# Antibody variants against the UPF0235 protein PAM7971_00148

A surface that mixes exposed backbone, aliphatic side chains and charged groups poses a problem of chemical matching. A binder must replace the hydrogen bonds to water that it displaces, while covering nonpolar patches without burying an unpaired charge. The site considered here, on the Rhodobacterales UPF0235 protein PAM7971_00148, presented this mixture across helix, strand and loop.

Target sequence: MSNTALSDKDKLQADLRAAVQENTVHVRVTPKASRNAVLMQDGAVRVYVTCVPENGKATKEVVKLLAKTLGVSKSQIALLRGAISRDKVFQITGL

Starting antibody Fv, heavy and light variable domains: VH: QVQLVQSGAEVKKPGASVKVSCKASGYTFTGARIHWVRQAPGQGLEWMGYINPADDTIKYNEKFRGKATMTSDTSASTAYMELSSLRSDDTAVYYCARQPDKGLELDYWGQGTTVTVSS VL: DIVMTQSPSTLSASVGDRVTITCKASQDIKKYLAWYQQKPGKAPKLLISDASKLQSGVPSRFSGSGSGTEFTLTISSLQPDDFATYFCQQTRTVPTTFGQGTKLEIK

Here is the predicted structure of the unmutated complex.
């Protein structure tokens, strides 16, 4: 990407905030990635984490990444569904 | 065969603390969240929060933040809830319950632990 | 928080009756509603999830319907085992919240 880090970060935050509908966002999680990242792809939220996929272990890292990207605290984020699934649904409050 | 077995009834004085246990069996303990729900005498059900045993992430109902402390011990397949600074209006049955992965509904419940707070 | 209001609070009925219990949400909860049965001295038992999905092992005389803000639990032909208190729960948002309960009594 040729954009500055601030420009890319601002666009990602705006796109992620727009993907939150009725305080809810659906994400697809890919574990064992080479790095932690949040990407927008065709209106879908994809979250990459370096940790292993087992039994909800990815959720903590996903919440950290979502909070950072959205500019909210982790306490504003709750997992609604998908504790052991790569397809997760989060509640985001205070946007 | 999913089973949640809670610790026995407790009688406490105001100002004391109590720690309720919830031992899980019949499934992979780290594969589901454990919720705590209270029911005051003759009253309905009130959600207190959940813990995810896989990584110890916790969500409290804000009403109970500072009153309740949720923990888990994966080696014992056991969730705990500690209530501090007990008052008479903390008298209730406290349930643990399991959340299946698909939603916030609670498919298996412990038998409940009665906590009575009286002076 | 989403407030769940059940009606009626108490319902008297006879074996064989069709009974209907209503649950109203203060906000749109789409299909995200569960129903529970609770007998005296016992923990609640999950009957229905997602408004209409019957849990395994629950008799087919139980059914649920509704979406949005109004939901019903129907027992098509009441049996002696069905006398209990029934609770709805909205499962859309945290904090998840329960209705105040409907006590179904034998007449």
């Amino acid at each position: 990407m040729s954009n500055t880090a601030l420009s890319d970060k601002d666009k990602l935050q705006a796109d992620l905030r727009a993907a939150v509908q009725e305080n809810t966002v659906h994400v697809r999680v890919t574990p064992k990635a080479s790095r932690n990242a949040v990407l927008m792809q065709d209106g879908a939220v994809r979250v990459y984490v370096t940790c292993v996929p087992e039994n909800g272990k990815a959720t903590k890292e996903v919440v950290k990444l979502l909070a950072k990207t959205l500019g909210v605290s982790k306490s504003q984020i709750a997992l609604l569904r998908g504790a052991i699934s790569r397809d997760k649904v989060f509640q985001i409050t205070g946007l | 065969q999913v089973q949640l077995v809670q610790s026995g009834a407790e009688v406490k004085k105001p100002g004391a603390s109590v720690k309720v246990s919830c031992k899980a069996s019949g499934y992979t303990f780290t594969g589901a969240r454990i919720h705590w729900v209270r029911q005051a005498p003759g009253q309905g059900l009130e959600w207190m929060g959940y813990i995810n045993p896989a990584d110890d992430t916790i969500k409290y109902n804000e009403k109970f933040r500072g009153k309740a402390t949720m923990t888990s011990d994966t080696s014992a397949s056991t969730a705990y809830m500690e209530l501090s600074s007990l008052r008479s209006d903390d008298t209730a049955v406290y349930y643990c319950a399991r959340q299946p992965d698909k939603g916030l509904e609670l498919d298996y419940w412990g038998q409940g632990t009665t906590v009575t707070v009286s002076s | 928080d989403i407030v769940m209001t059940q009606s009626p609070s108490t319902l008297s009925a006879s074996v064989g009756d069709r009974v209907t219990i209503t649950c109203k949400a203060s906000q749109d909860i789409k299909k995200y509603l569960a129903w529970y049965q609770q007998k005296p001295g016992k923990a609640p038992k999950l009957l229905i999830s997602d408004a209409s999905k019957l849990q395994s092992g629950v008799p087919s005389r139980f059914s649920g319907s509704g979406s949005g803000t109004e939901f019903t639990l129907t027992i098509s032909s009441l049996q002696p085992d069905d006398f209990a208190t029934y609770f709805c729960q909205q499962t859309r948002t945290v904090p998840t919240t329960f209705g105040q309960g409907t006590k179904l009594e034998i007449k």

All structures, and all verdicts on whether binding rose, fell or held steady, came from computation rather than measurement. Antibody residues are marked heavy or light, and the others belong to the target. Numbering runs sequentially along each chain and follows no antibody scheme. Each candidate was compared with the parent sequence, meaning the best design up to that point.

1. The first candidate combined heavy G31N + heavy T57L. Heavy G31, in CDR-H1, had only grazed N55 and I84, while heavy T57, in CDR-H2, rested against K60. The pair scored above the starting design and became the parent sequence. Heavy N31 scarcely reached I84, but heavy L57 lay across the helical residues T59, K60 and V63. Nearby, heavy D55 gained contact with K57 and a hydrogen bond to the T59 backbone. Leucine's broader nonpolar coverage of the helix was a plausible contributor, although neither mutation was tested alone.

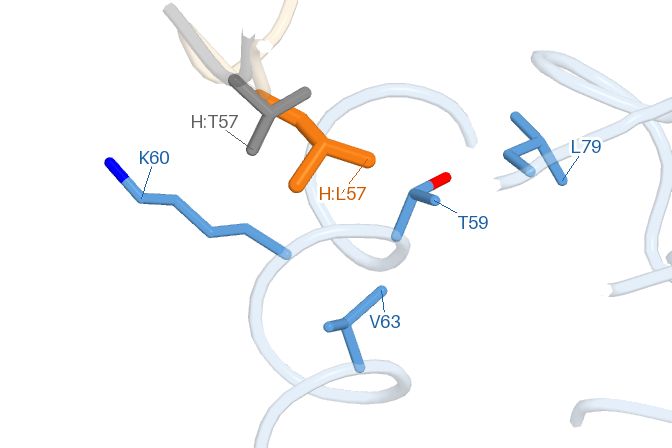
Heavy T57L is shown near T59, K60, V63 and L79, with the old side chain gray, the new one orange and target residues blue. Here and below, any dashes link polar atoms that lie close in one sampled model; the text goes by what most predictions agree on, which may be fewer bonds.

2. Heavy N31R replaced the asparagine at the fringe of I84. The predicted effect was positive, and the mutation was carried forward. Arginine settled against I84, suggesting that fuller contact with this hydrophobic loop residue was useful.

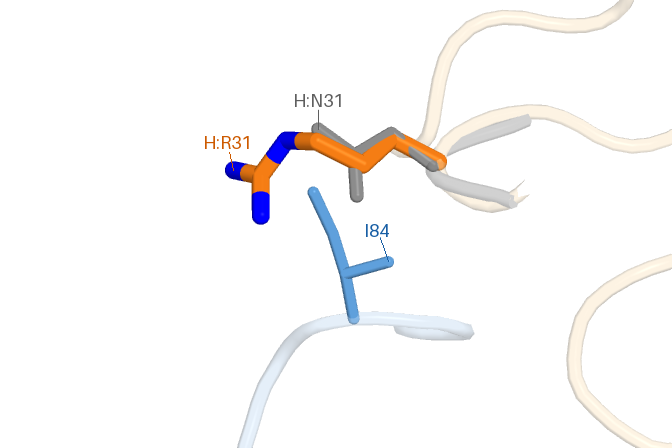
Heavy N31R is shown beside target I84.

3. Heavy R33L changed a CDR-H1 arginine that lay against L79 and hydrogen-bonded to the backbone of L79 and L80. It was predicted to improve binding and entered the parent sequence. Leucine kept the L79 contact without those hydrogen bonds, and heavy D101 lost a bond to the G82 backbone and its packing against A83. The contacts alone did not explain the gain. Possibly the arginine's hydrogen bonds had not repaid the cost of stripping water from its charge.

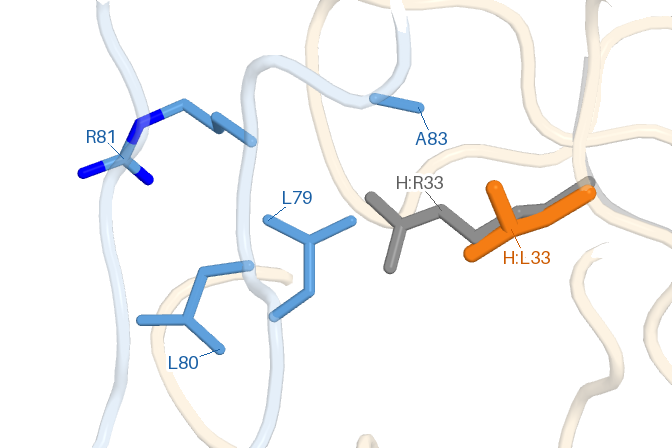
Heavy R33L is shown with target L79, L80, R81 and A83.

4. Heavy D101I + heavy G103T altered CDR-H3. Heavy D101 had nestled against G82 and I84, bonding main chain to main chain with G82 and also hydrogen-bonding to the backbone of A83 and I84. Heavy G103 had only brushed L80 and R81. This candidate scored far below the parent sequence and was dropped. It could not be placed reliably on the target, so its contacts were unknown. Isoleucine cannot accept side-chain hydrogen bonds, and threonine could have crowded or reshaped the loop, but the two effects could not be separated.

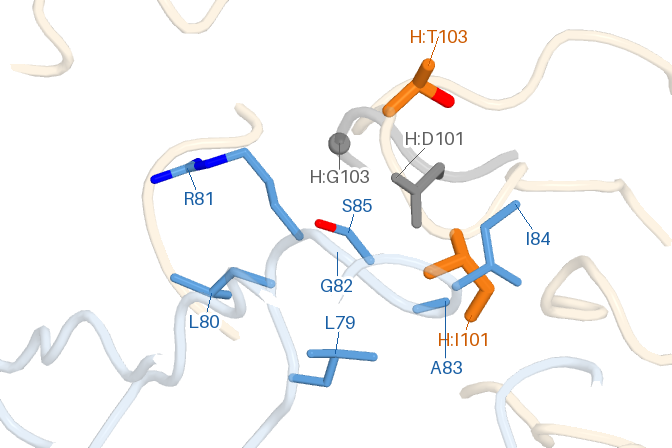
Heavy D101I + heavy G103T is laid onto the parent's pose beside target L79 through S85.

5. Heavy N52D put a charge on a CDR-H2 residue that had made slight contact with G56 and T59. The mutation was computed to be strongly unfavorable and was not kept. No dependable model of the complex emerged. Aspartate resembles asparagine in shape but lacks its hydrogen-bond donor, so an unpartnered charge near the target backbone was a possible cause.

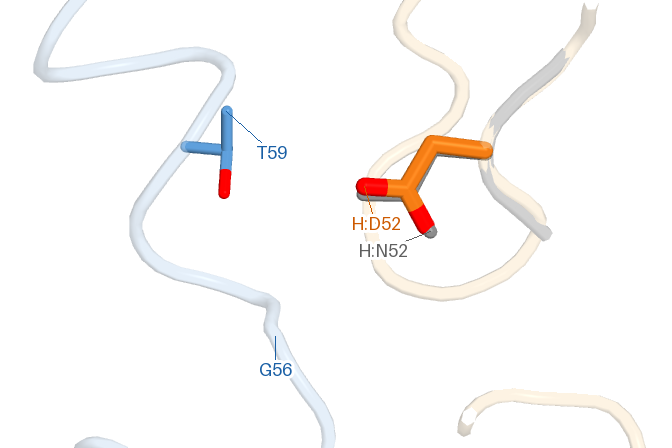
Heavy N52D is superimposed on the parent's pose near target G56 and T59.

6. Heavy R31D reversed the charge of the side chain resting on I84. It was predicted to be tolerated, with little change either way, and the parent sequence retained arginine. Aspartate also packed against I84, which suggested that this contact mattered more than the sign of the charge.

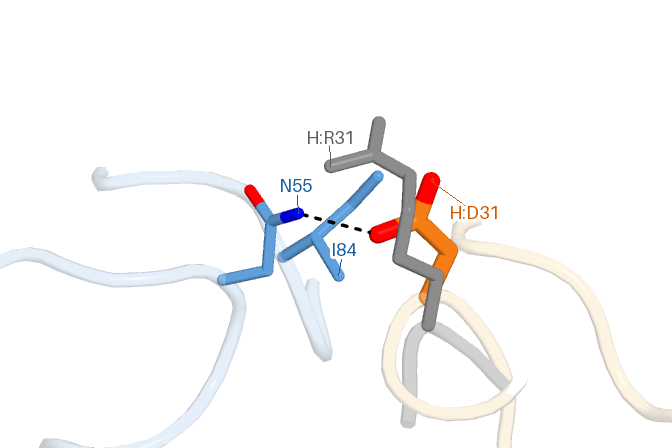
Heavy R31D is shown with target N55 and I84.

7. Light K30H replaced a CDR-L1 lysine that formed a salt bridge with E22. The candidate scored about level with the parent sequence, so lysine stayed. Histidine hydrogen-bonded to E22, while light R92 gained hydrogen bonds to T24 and the E22 backbone. These polar contacts may have compensated for the salt bridge, or the bridge may have contributed little.

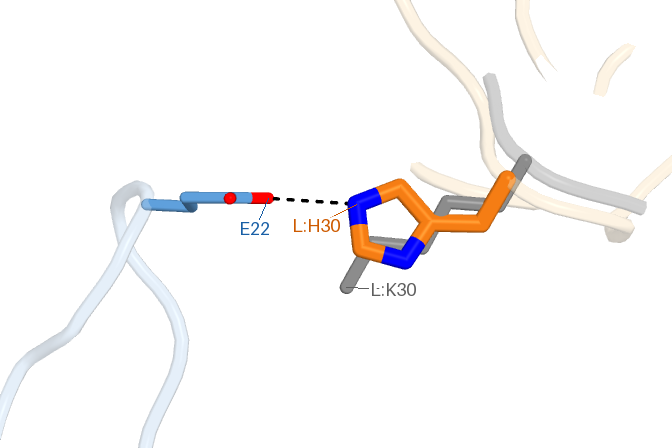
Light K30H is shown beside target E22.

8. Heavy K102S shortened a CDR-H3 side chain that had only skimmed R81. The mutation was predicted to be advantageous and was adopted. Serine was just as marginal a neighbor of R81, so no new contact accounted for the result. Removing a positive charge near the target arginine may have relieved repulsion, or serine may have suited the loop's conformation better.

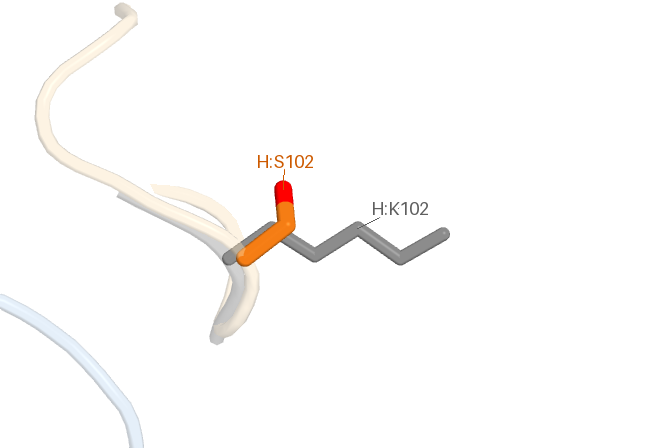
Heavy K102S is shown with no target residue close enough to be drawn.

9. Heavy D55W exchanged a CDR-H2 aspartate that lay against K57 and K60 and hydrogen-bonded to the backbone of T59 and K60. The predicted effect was negative, and aspartate was retained. Tryptophan touched G56, K57 and K60 but made neither backbone bond. Packing was also lost between heavy L33 and L79, heavy A54 and K57, and heavy L57 and T59. The large ring probably displaced its neighbors while removing a carboxylate well suited to this lysine-bearing helix.

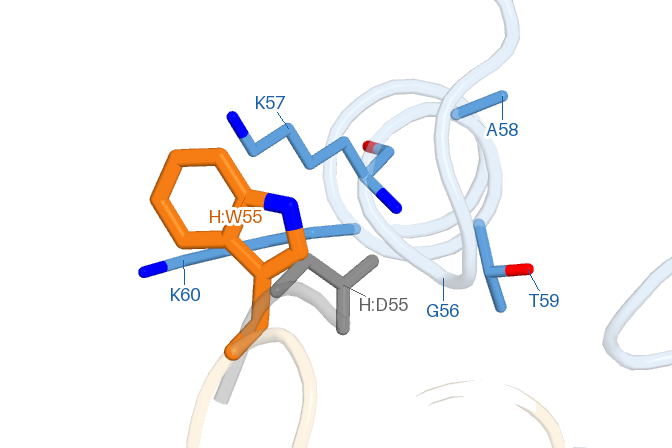
Heavy D55W is shown along target G56 through K60.

10. Heavy A54D changed the adjacent alanine, which sat against G56 and K57. It was predicted to impair binding and was set aside. Aspartate kept the G56 contact but lost the one with K57, despite their opposite charges. A methyl group probably fitted this close approach better than a carboxylate, which needs water or a well-placed partner.

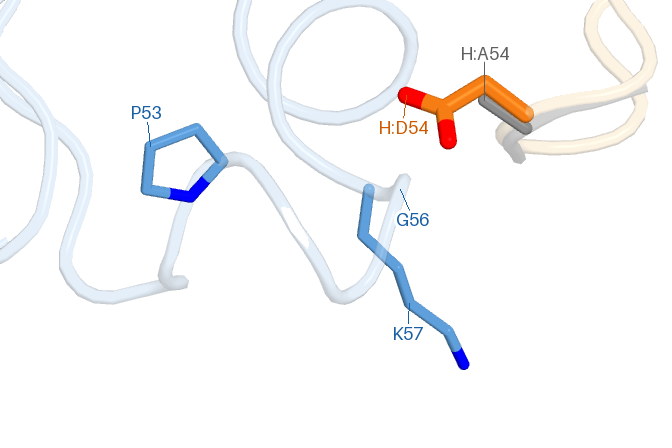
Heavy A54D is shown with target P53, G56 and K57.

11. Light Y32F removed the hydroxyl from a CDR-L1 tyrosine that both leaned on R81 and hydrogen-bonded to it. The computed effect was roughly neutral, leaving the parent sequence unchanged. Phenylalanine still lay against R81 without the hydrogen bond, implying that the ring supplied most of what this position contributed.

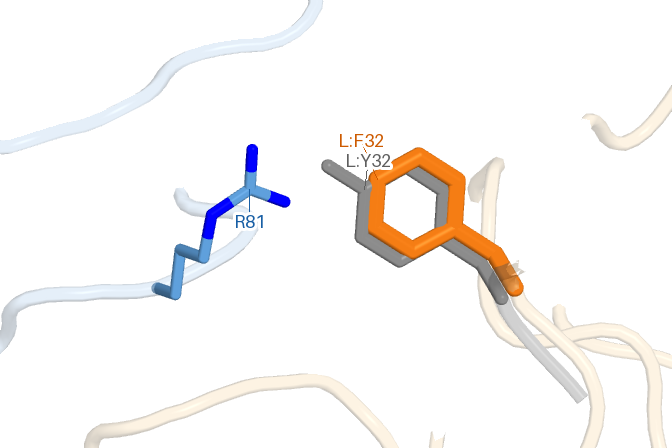
Light Y32F is shown beside target R81.

12. Heavy S102Q + light Y32Q changed two neighbors of R81. The serine had hardly touched it, whereas the tyrosine provided packing and a hydrogen bond. The pair scored below the parent sequence and was not carried forward. Both glutamines made only glancing contact with R81. Loss of the aromatic face against arginine was a reasonable explanation, though the heavy-chain mutation could also have contributed.

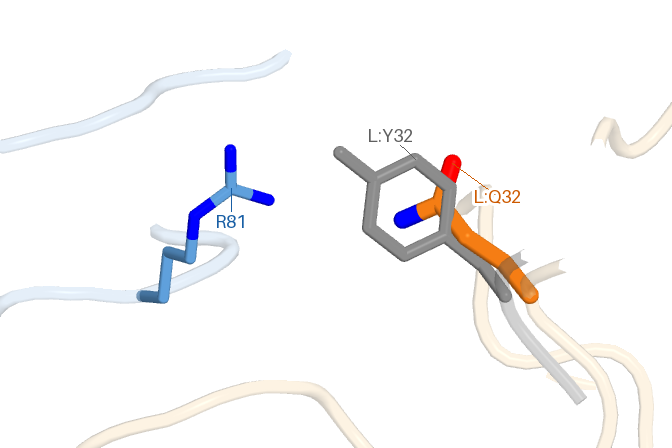
Light Y32Q is shown beside target R81.

13. Heavy D56W placed a large aromatic residue at a CDR-H2 position that had just reached K60. Predicted binding was essentially unchanged, and the parent sequence kept aspartate. Tryptophan likewise only brushed K60. The position probably lay far enough toward the rim for size and charge to matter little.

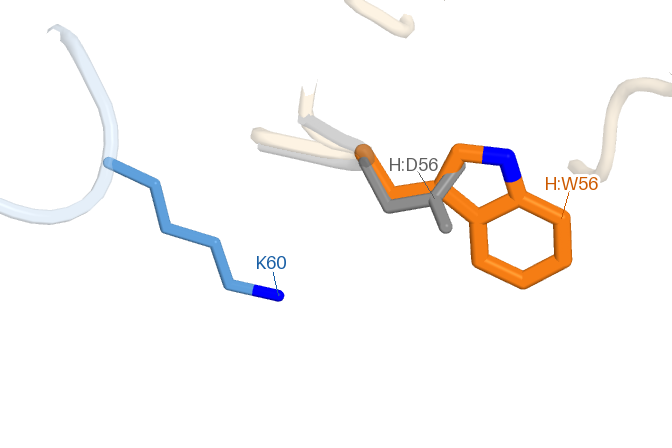
Heavy D56W is shown near target K60.

14. Light Y32W enlarged the aromatic side chain that lay against R81 and hydrogen-bonded to it. This candidate scored on a par with the parent sequence, and tyrosine remained. Tryptophan preserved the packing without the hydrogen bond. Together with phenylalanine, it supported the inference that R81 was suited by an aromatic face, perhaps through a cation–π interaction.

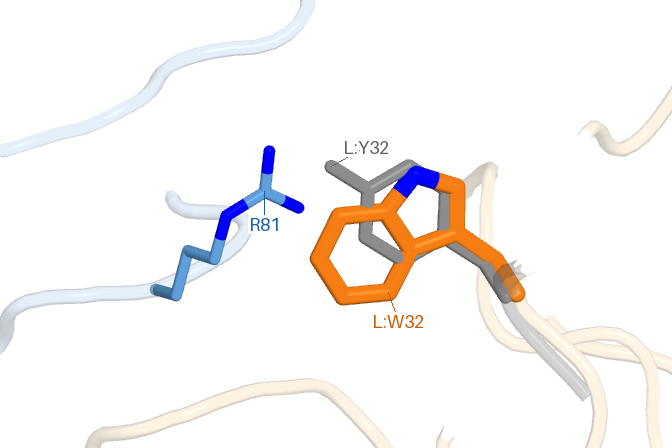
Light Y32W is shown beside target R81.

15. Heavy Q99K replaced a CDR-H3 glutamine that hydrogen-bonded to the L80 backbone. The mutation was predicted to be severely damaging and was rejected. Lysine lost that bond and made little contact with L80. Heavy L104 also came away from L80, and heavy L33 shifted from L79 to A83. Heavy D101 traded its main-chain pairing with G82 for other hydrogen bonds to the backbone of G82 and S85. A charge in place of the neutral amide apparently disturbed the fit along both strand and loop.

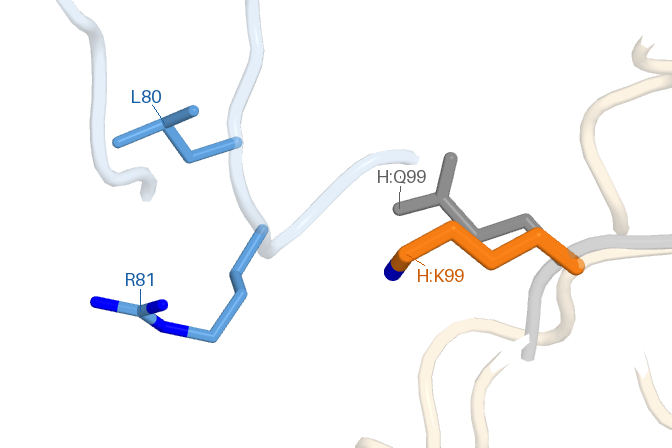
Heavy Q99K is shown with target L80 and R81.

The best design overall was candidate 8, which scored far above the start. It differed from the start by heavy G31R + heavy R33L + heavy T57L + heavy K102S, and its interface was modelled with confidence.

Final sequence: VH: QVQLVQSGAEVKKPGASVKVSCKASGYTFTRALIHWVRQAPGQGLEWMGYINPADDLIKYNEKFRGKATMTSDTSASTAYMELSSLRSDDTAVYYCARQPDSGLELDYWGQGTTVTVSS VL: DIVMTQSPSTLSASVGDRVTITCKASQDIKKYLAWYQQKPGKAPKLLISDASKLQSGVPSRFSGSGSGTEFTLTISSLQPDDFATYFCQQTRTVPTTFGQGTKLEIK

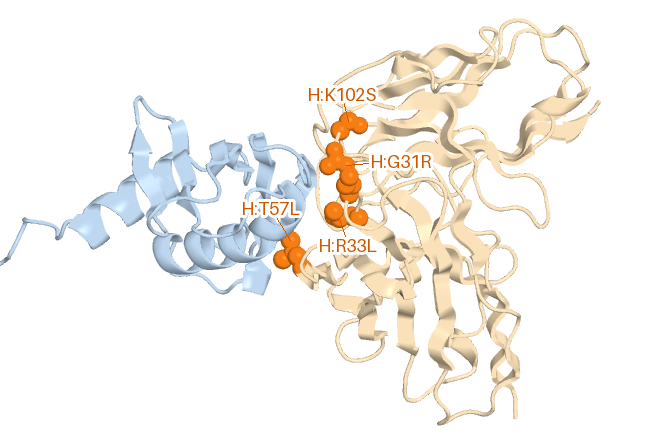
The whole final complex is shown with the target pale blue, the antibody pale orange and side chains that differ from the start as orange spheres.

For this target, the predictions favored compact polar side chains matched to exposed backbone. In the final model, heavy N52 bonded to the backbone of G56, heavy D55 to that of T59 and K60, heavy Q99 to that of L80, and heavy D101 to the G82–I84 loop. Neutral amides were preferred at heavy 52 and 99, and aspartate at heavy 55. The case for aspartate at heavy 101 rested on its contacts and a double mutation.

Around these bonds, the predictions favored close packing: leucine at heavy 33 against L79, alanine at heavy 54 against the helix, a side chain at heavy 31 that engaged I84, and an aromatic ring at light 32 against R81. Leucine at heavy 57 covered T59, K60 and V63, although its benefit was never isolated. Serine was preferred to lysine at heavy 102, while heavy 56 and light 30 accepted the substitutions tried. Heavy Y50, heavy K59, heavy L104, light R92 and light V94 also contacted the target but were not varied.

The predictions argued most strongly against aspartate at heavy 52, lysine at heavy 99, and heavy D101I + heavy G103T. They also disfavored a carboxylate at heavy 54, a bulky ring at heavy 55, and paired glutamines beside R81.